Designing a helical minibinder for a transcriptional regulator

How does a small protein hold on to a surface that is both oily and charged? The site on this target, a transcriptional regulator, is mostly helical and mixes aromatic and aliphatic side chains with lysines and glutamates. A binder must cover the nonpolar parts without stranding a charge away from water or a partner. Everything reported here, structures and outcomes alike, comes from a structural model and is plausible but untested by experiment.

The target sequence, possibly one domain of the protein: MEKLTHQEEEIMLVIWKKKRGIIKDFLEQLPEPQPPYTTVASIVKNLEKKGFLSSEKIGNTYLYIPRITQTEYKKKFLSGIVKSYFSNSYKEMVTFFAHEQKLSEEDLRQIIEMIERGKS

The starting binder, 90 residues long: GEEEREEAIEKLERYLDLFEEMVNEFKKNPEADPEDYMILLPLKILFKFLVLKVKKGEISLEEAERVVEEMKRAYRLFKDDFEELVKKRR

Predicted starting complex, target first:
């Protein structure tokens, strides 16, 4: 999963919320002052190139649909935090704080598995 | 300096409070996606650990500011879902 710029992430969040749409739909959801249509179109094309979106031609325009779910992206974000700040072993960190949060062995295993899946 | 470090700690603590609120909402609300809770809970624990390290002086100001930015990004990823859960509860 490729990294997104801040602007790419902002637009991708709009797309996940809308679930699908044309570029105008996404532009309308951005805060004022909105970027130009061509800027949003360029970013949406980059998101498709990075594998986050698929497109389907509808009339004279393209309908964009997420290929990567927001949940998948959230999992990857968690894995990235672990890698960035806990490079030696995230198990040690999770184990250390699990006792403070009263997590069960089952809950710990599920959290570790989710972090492991996000790494792939 | 010292003033900038204190400002970073204040931001970290405010975001940690937001994460506590979100974790509680995703845990309690029957409309919450269970997978979101299972992602959000470990994120909160990791950020709490990092905030403790910042407060102990075990990580630099530059690293503390990066942690603030990561907490902002994480909040943004869950914000809309969190706000929808709160709205539906009313």

The binder meets the target with its second helix, which includes positions 35 to 53, and its third, which includes 63 to 81. Every substitution is in the binder. Each variant is built on the incumbent, the best design so far, and compared with it.

What happens with M38A+L77Y? Result: a large predicted loss. Alanine in helix 2 gives up methionine's contact with target M114. In helix 3, tyrosine keeps leucine's neighbors, target Q70, Y73, K74 and F77, while reaching L13 and hydrogen bonding to E9. Either the lost methionine outweighs these additions or the ring fits poorly.

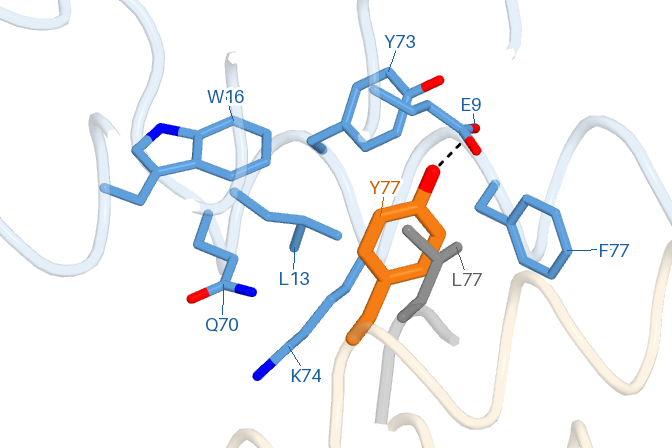
L77Y, with the old side chain gray, the new one orange, and target residues including E9, Y73 and F77 blue. Here and below, any dashes link polar atoms that lie close in one sampled model; some don't hold up in repeat predictions, and the text doesn't count them.

How does L43R+L77I fare? Result: it ranks far worse. Binder L43 lies against target F77 and L78, and arginine keeps only L78. Isoleucine at 77 retains leucine's partners, so the charge brought onto a nonpolar patch is the more obvious suspect, though the altered branching may also matter.

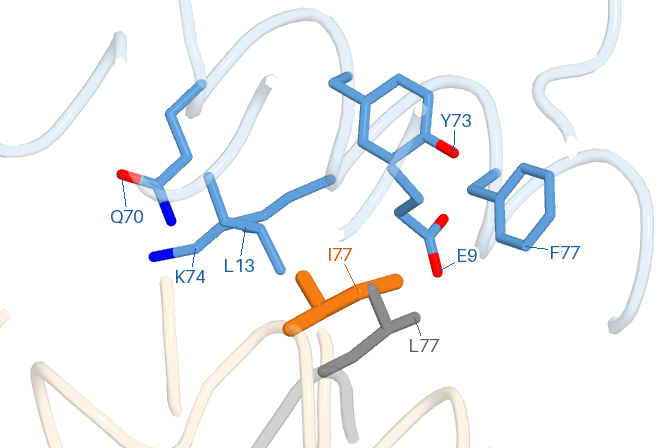
L77I among target E9, Q70, Y73, K74 and F77.

What about L46I+K53R? Result: computed binding hardly moves. Isoleucine keeps target F86 and trades M93 for I81, apparently one acceptable hydrophobic fit for another. Neither lysine nor arginine at 53 holds a steady contact here.

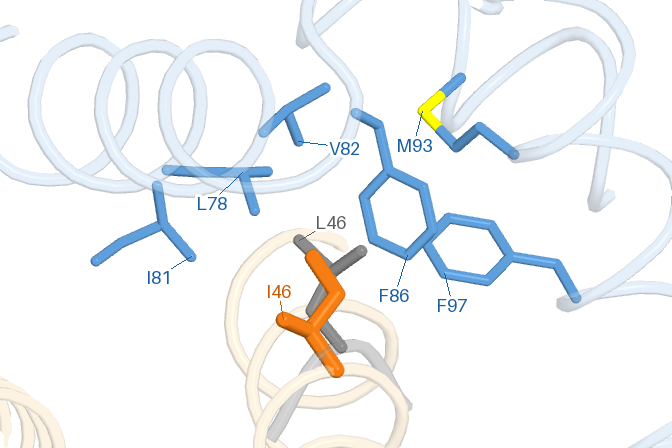
L46I with target I81, F86 and M93.

What does D33F+L77Q do? Result: the calculation disfavors it. Loop residue D33 only grazes target T71, and phenylalanine finds no lasting partner. Glutamine at 77 adds a hydrogen bond to target Q70 but sets a polar amide beside Y73 and F77, which may suit it less well than leucine. Binder E35 also loses its salt bridge to target K75.

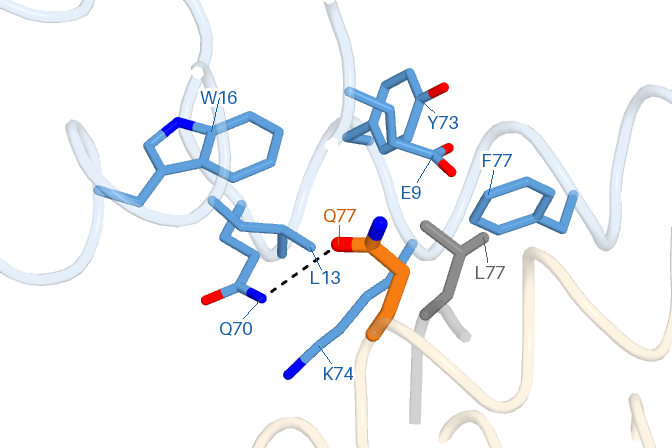
L77Q beside target Q70, Y73, K74 and F77.

Where does I39R+L46I land? Result: far below the incumbent in the ranking. Binder I39 rests on target L78 and the stems of K74 and K75. Arginine loses K74 and brings positive charge close to K75, whose salt bridge with binder E35 disappears. Isoleucine at 46 now touches target Y85 instead of F86 and M93. Since L46I was tolerated earlier, repulsion at 39 is the likelier cause.

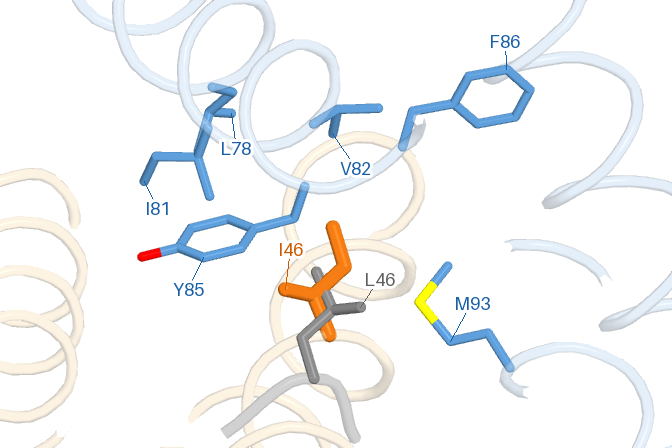
L46I near target I81, Y85, F86 and M93.

Does E70Q+D80E change the picture? Result: the ranking is essentially level. Glutamine at 70 leans on target I81 just as glutamate does. The longer acid at 80 turns a glancing contact with target K17 into a salt bridge, perhaps worth little because water competes for both charges.

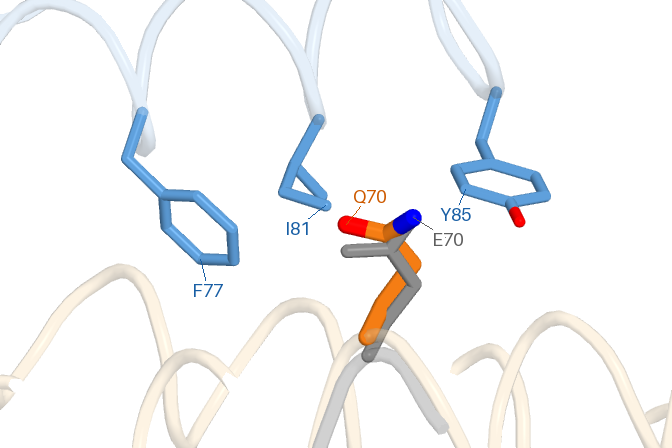
E70Q with target F77, I81 and Y85.

What comes of E35D+F49L? Result: a predicted gain. Aspartate keeps target T71 but drops the salt bridge to K75. Phenylalanine at 49 touches target F86, M93, F96 and F97, whereas leucine keeps only F86 and F96. Meanwhile binder M38, P42 and I45 pick up target I111, F97 and F96, respectively. The smaller side chain may let helix 2 settle more snugly, although neither substitution is tested alone. This variant becomes the incumbent.

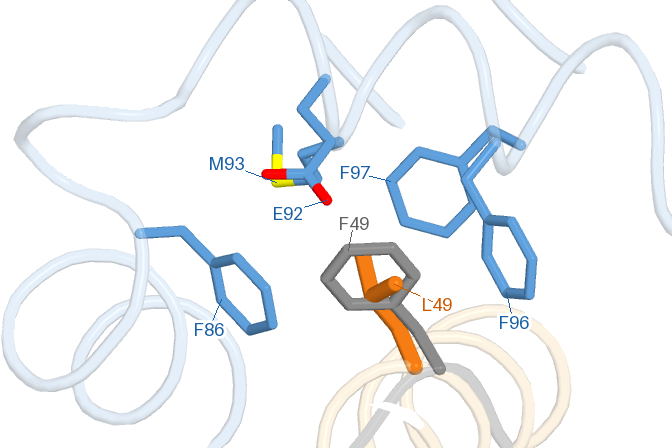
F49L among target F86, M93, F96 and F97.

How is L52R+L77E judged? Result: it is expected to reduce affinity sharply. Arginine at 52 still touches target F96, as leucine does. Glutamate at 77 loses target F77 and sits near the like charge of E9, while binder R73 loses its salt bridge to that same E9. Electrostatic conflict probably contributes.

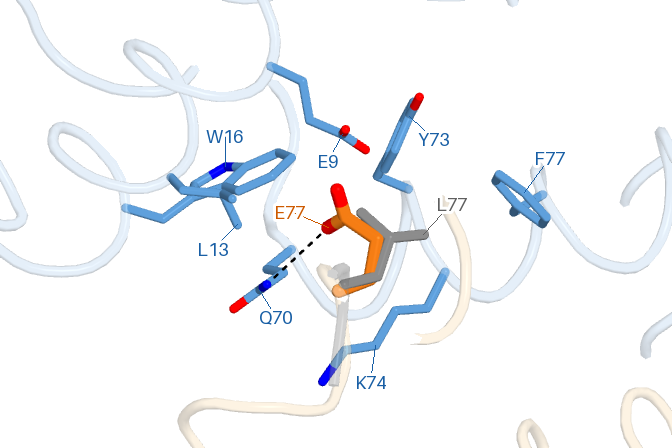
L77E with target E9, Q70, Y73 and F77.

What follows from L43D+E70T? Result: the variant ranks far worse. The model cannot place it on the target with confidence, so there are no new contacts to read. In the incumbent, L43 covers target F77 and L78, and E70 lies along I81 and Y85. Burying an aspartate at 43 would be costly, which fits the earlier loss with arginine, but threonine may share the blame.

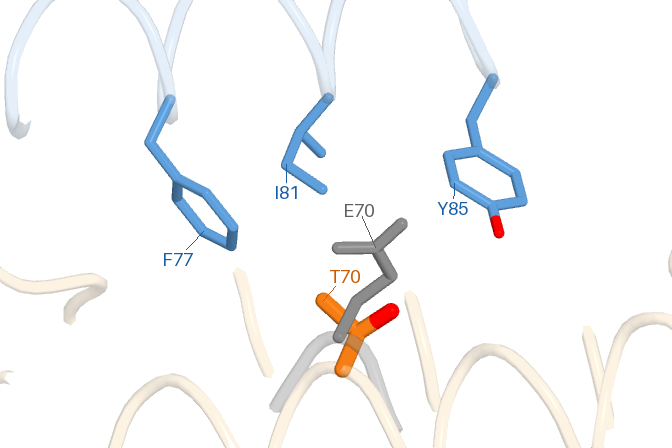
E70T laid onto the earlier design's pose, near target F77, I81 and Y85.

What is the effect of P42L+R66E? Result: no appreciable predicted change. Leucine meets the same target residues as proline, L78, F97 and I111. Position 66 only brushes target Y85 with either charge, which may be why the reversal passes unnoticed.

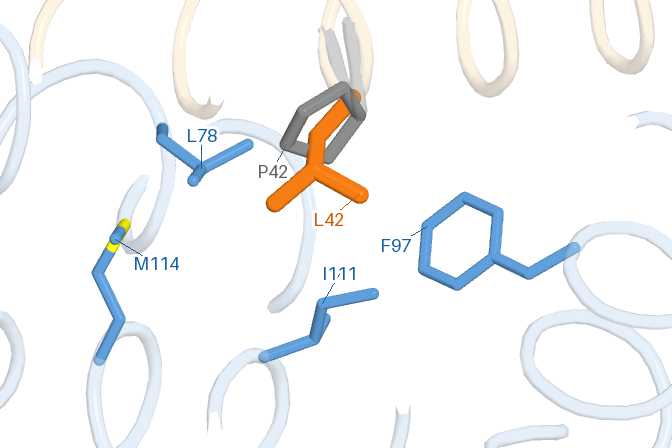
P42L facing target L78, F97 and I111.

And L50E+L52F? Result: computed binding goes down. Binder L50 spans target Y85 and F86, and glutamate holds only Y85. Phenylalanine at 52 loses leucine's contact with target F96. Both changes withdraw cover from aromatic rings, a plausible reason for the decline.

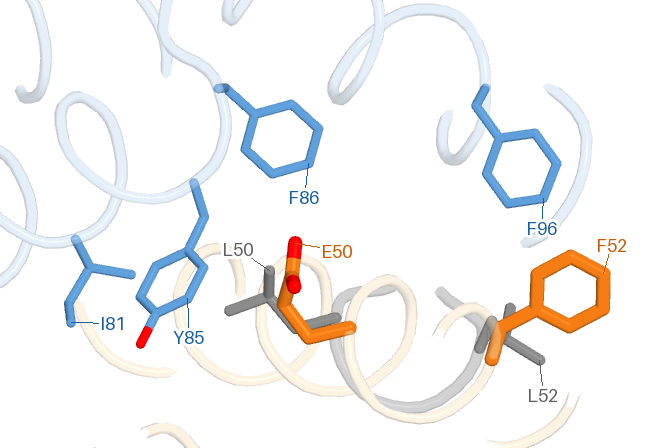
L50E and L52F with target Y85, F86 and F96.

How does P42G+D80N compare? Result: the calculation favors it. Glycine only skims target L78, F97 and I111, which proline touches directly. Asparagine at 80 rests against target K17 more fully than aspartate does, and binder D35 gains target M114 and a salt bridge to K75. Replacing a rigid proline might let helix 2 adjust, but leucine there brought no gain, so the explanation could lie in glycine's small size or in the asparagine. Both substitutions pass into the new incumbent.

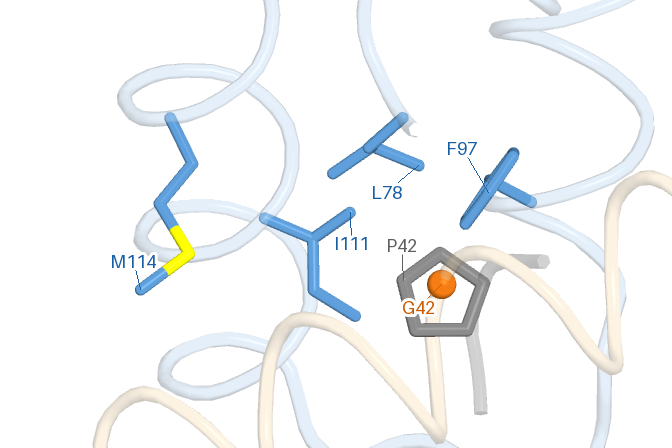
P42G facing target L78, F97, I111 and M114.

What do we get from K48Y+L49Y? Result: a predicted loss. Tyrosine at 48 touches target F97 but forfeits lysine's contact with F96 and its salt bridge to E100. Tyrosine at 49 also leaves F96, keeping F86 and reaching M93 and F97, and binder K53 loses a salt bridge to target E92. Together with the earlier gain involving F49L, this hints that a ring is too bulky at 49.

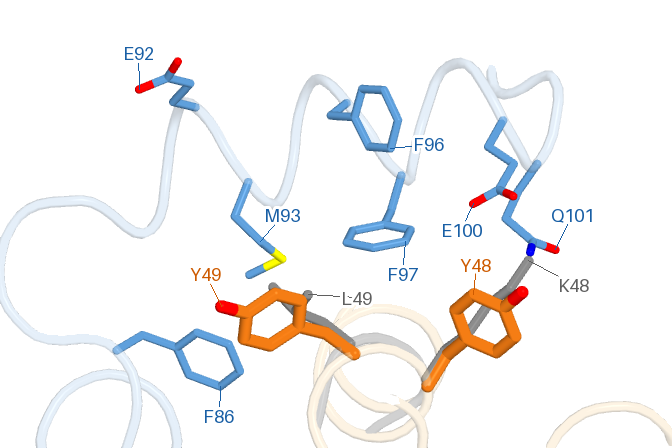
K48Y and L49Y with target F86, M93, F96, F97 and E100.

Where does D33Q+I39Y stand? Result: it ranks worse. Glutamine at 33 makes no steady contact. Tyrosine at 39 reaches target T71 but abandons L78, and binder D35 loses K75 and M114. As with arginine, a larger residue at 39 seems to disturb its neighbor at 35.

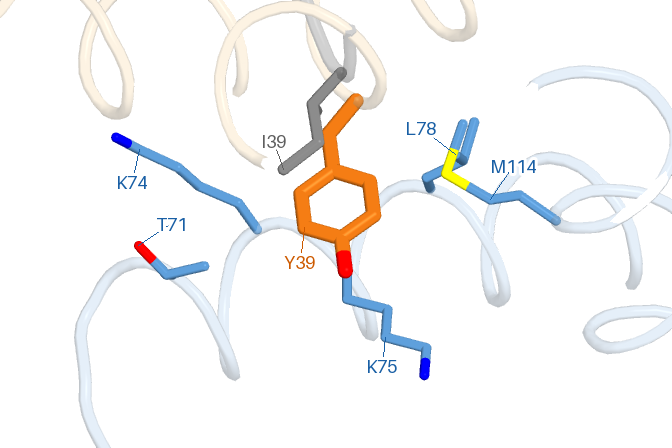
I39Y among target T71, K74, K75, L78 and M114.

What does the model make of L41I+L77T? Result: computed binding falls steeply. Isoleucine at 41 keeps target L103 but loses I111, and binder D35 parts from target K75. Threonine at 77 retains Q70, Y73 and F77 and adds K74, though it offers less nonpolar surface than leucine. The contacts do not fully explain so large a drop.

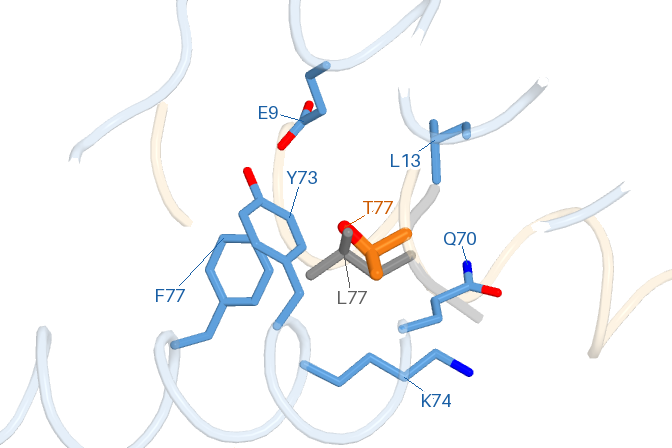
L77T beside target Q70, Y73, K74 and F77.

How about L46V+F47L? Result: the pair is expected to reduce affinity. In this incumbent, L46 nestles among target I81, V82, F86, M93 and F97, and valine reaches only the phenylalanines. Leucine at 47 scarcely meets target I81, which F47 covers. Shrinking both residues probably leaves this hydrophobic region underfilled.

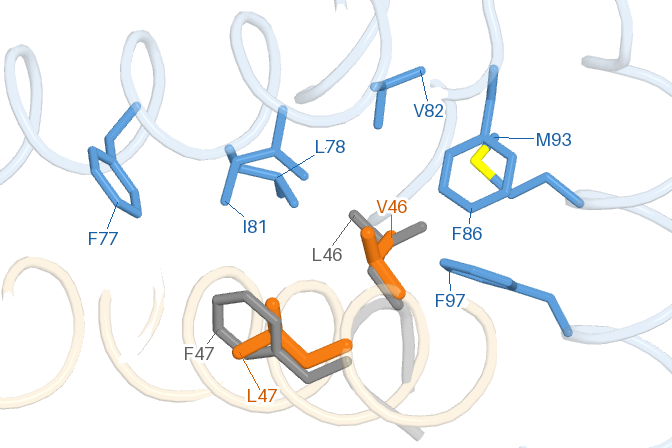
L46V and F47L with target I81, V82, F86, M93 and F97.

What happens with L52T+L77Q? Result: it is strongly disfavored by the calculation. Threonine at 52 lets go of target F96, while glutamine at 77 again hydrogen bonds to target Q70. The loss exceeds that of the earlier L77Q variant, suggesting that L52 contributes, although the incumbent has also changed since then.

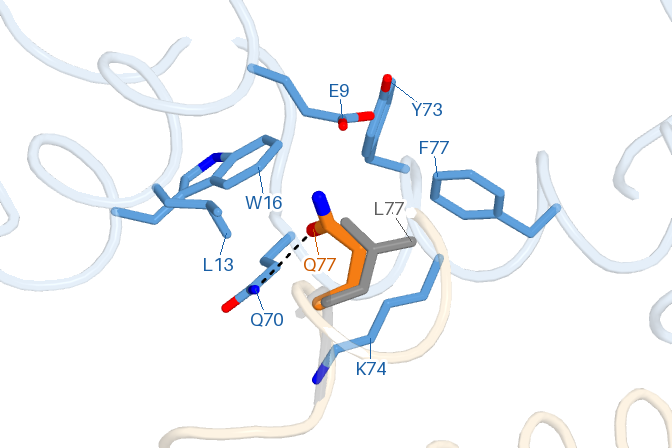
L77Q near target Q70, Y73, K74 and F77.

How does I45Y+E63K turn out? Result: it ranks about even with the incumbent. Tyrosine at 45 keeps target F97, E100 and L103 but loses F96, and lysine at 63 gives up glutamate's contact with target Y85. Binder L41 gains target D107. These exchanges appear to be minor or to cancel.

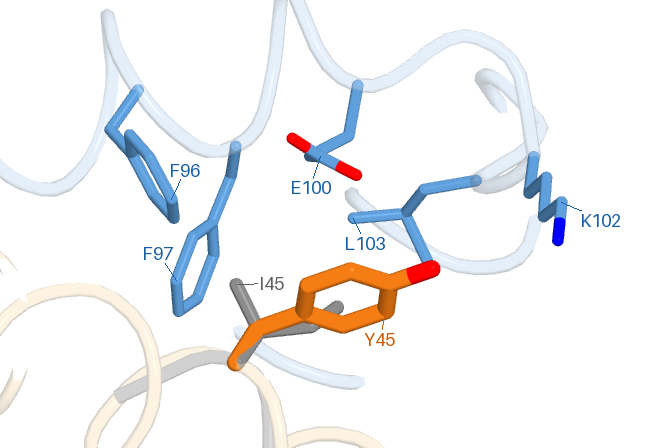
I45Y with target F96, F97, E100 and L103.

What is the verdict on D36S+R73Y? Result: computed binding declines. Serine at 36 hydrogen bonds to target K74 but surrenders aspartate's salt bridge to it and a hydrogen bond to T71. Tyrosine at 73 keeps target Y73 and F77 and reaches K3 and the backbone of L4, yet cannot pair by charge with E9 as arginine does. Binder D35 also loses K75. New salt bridges, from binder E70 to target K3 and binder R76 to target E9, apparently fail to compensate.

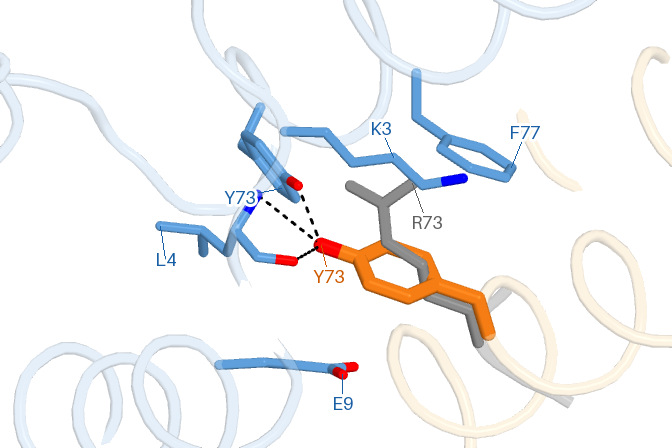
R73Y among target K3, L4, E9, Y73 and F77.

The best design overall carries E35D+P42G+F49L+D80N. It ranks far better than the start, and its predicted interface is confident.

Its sequence: GEEEREEAIEKLERYLDLFEEMVNEFKKNPEADPDDYMILLGLKILFKLLVLKVKKGEISLEEAERVVEEMKRAYRLFKNDFEELVKKRR

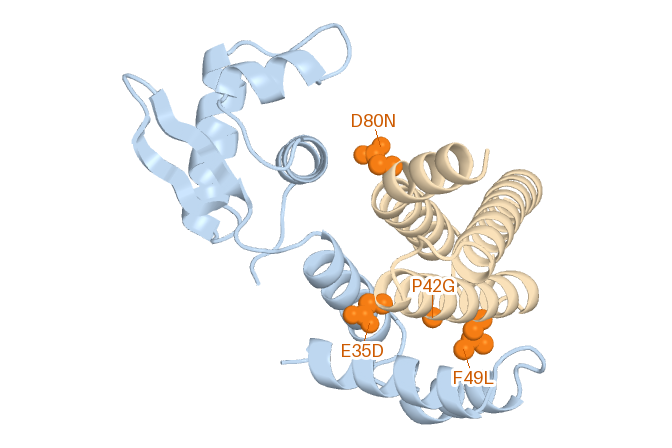
The final complex, with the target pale blue, the binder pale orange, and side chains that differ from the start as orange spheres.

What, then, does this target want? The predictions favor a continuous nonpolar face on helix 2, though the paired substitutions make each position's share an inference. Binder I39 and L43 cover the region around target L78. L46, F47 and L50 meet the stretch from target I81 to F86, while L41, I45, L49 and L52 spread over target F96, F97, L103 and I111. Medium aliphatic side chains suit most of this face, with a ring retained at 47 and isoleucine tolerated at 46. On helix 3, leucine is preferred at 77, against target Y73 and F77, since every variant replacing it ranks worse.

Around this core, the favored design matches charges: binder D35 with target K75, D36 and D81 with K74, K48 with E100, K53 with E92, and R73 with E9. It also pairs glycine at 42 with asparagine at 80, while positions 45, 63 and 66 appear forgiving. The calculations argue against charges at 39, 43, 50 or 77, added bulk at 39 or 49, shrinking 46 and 47 together, and giving up a nonpolar fit for an extra hydrogen bond.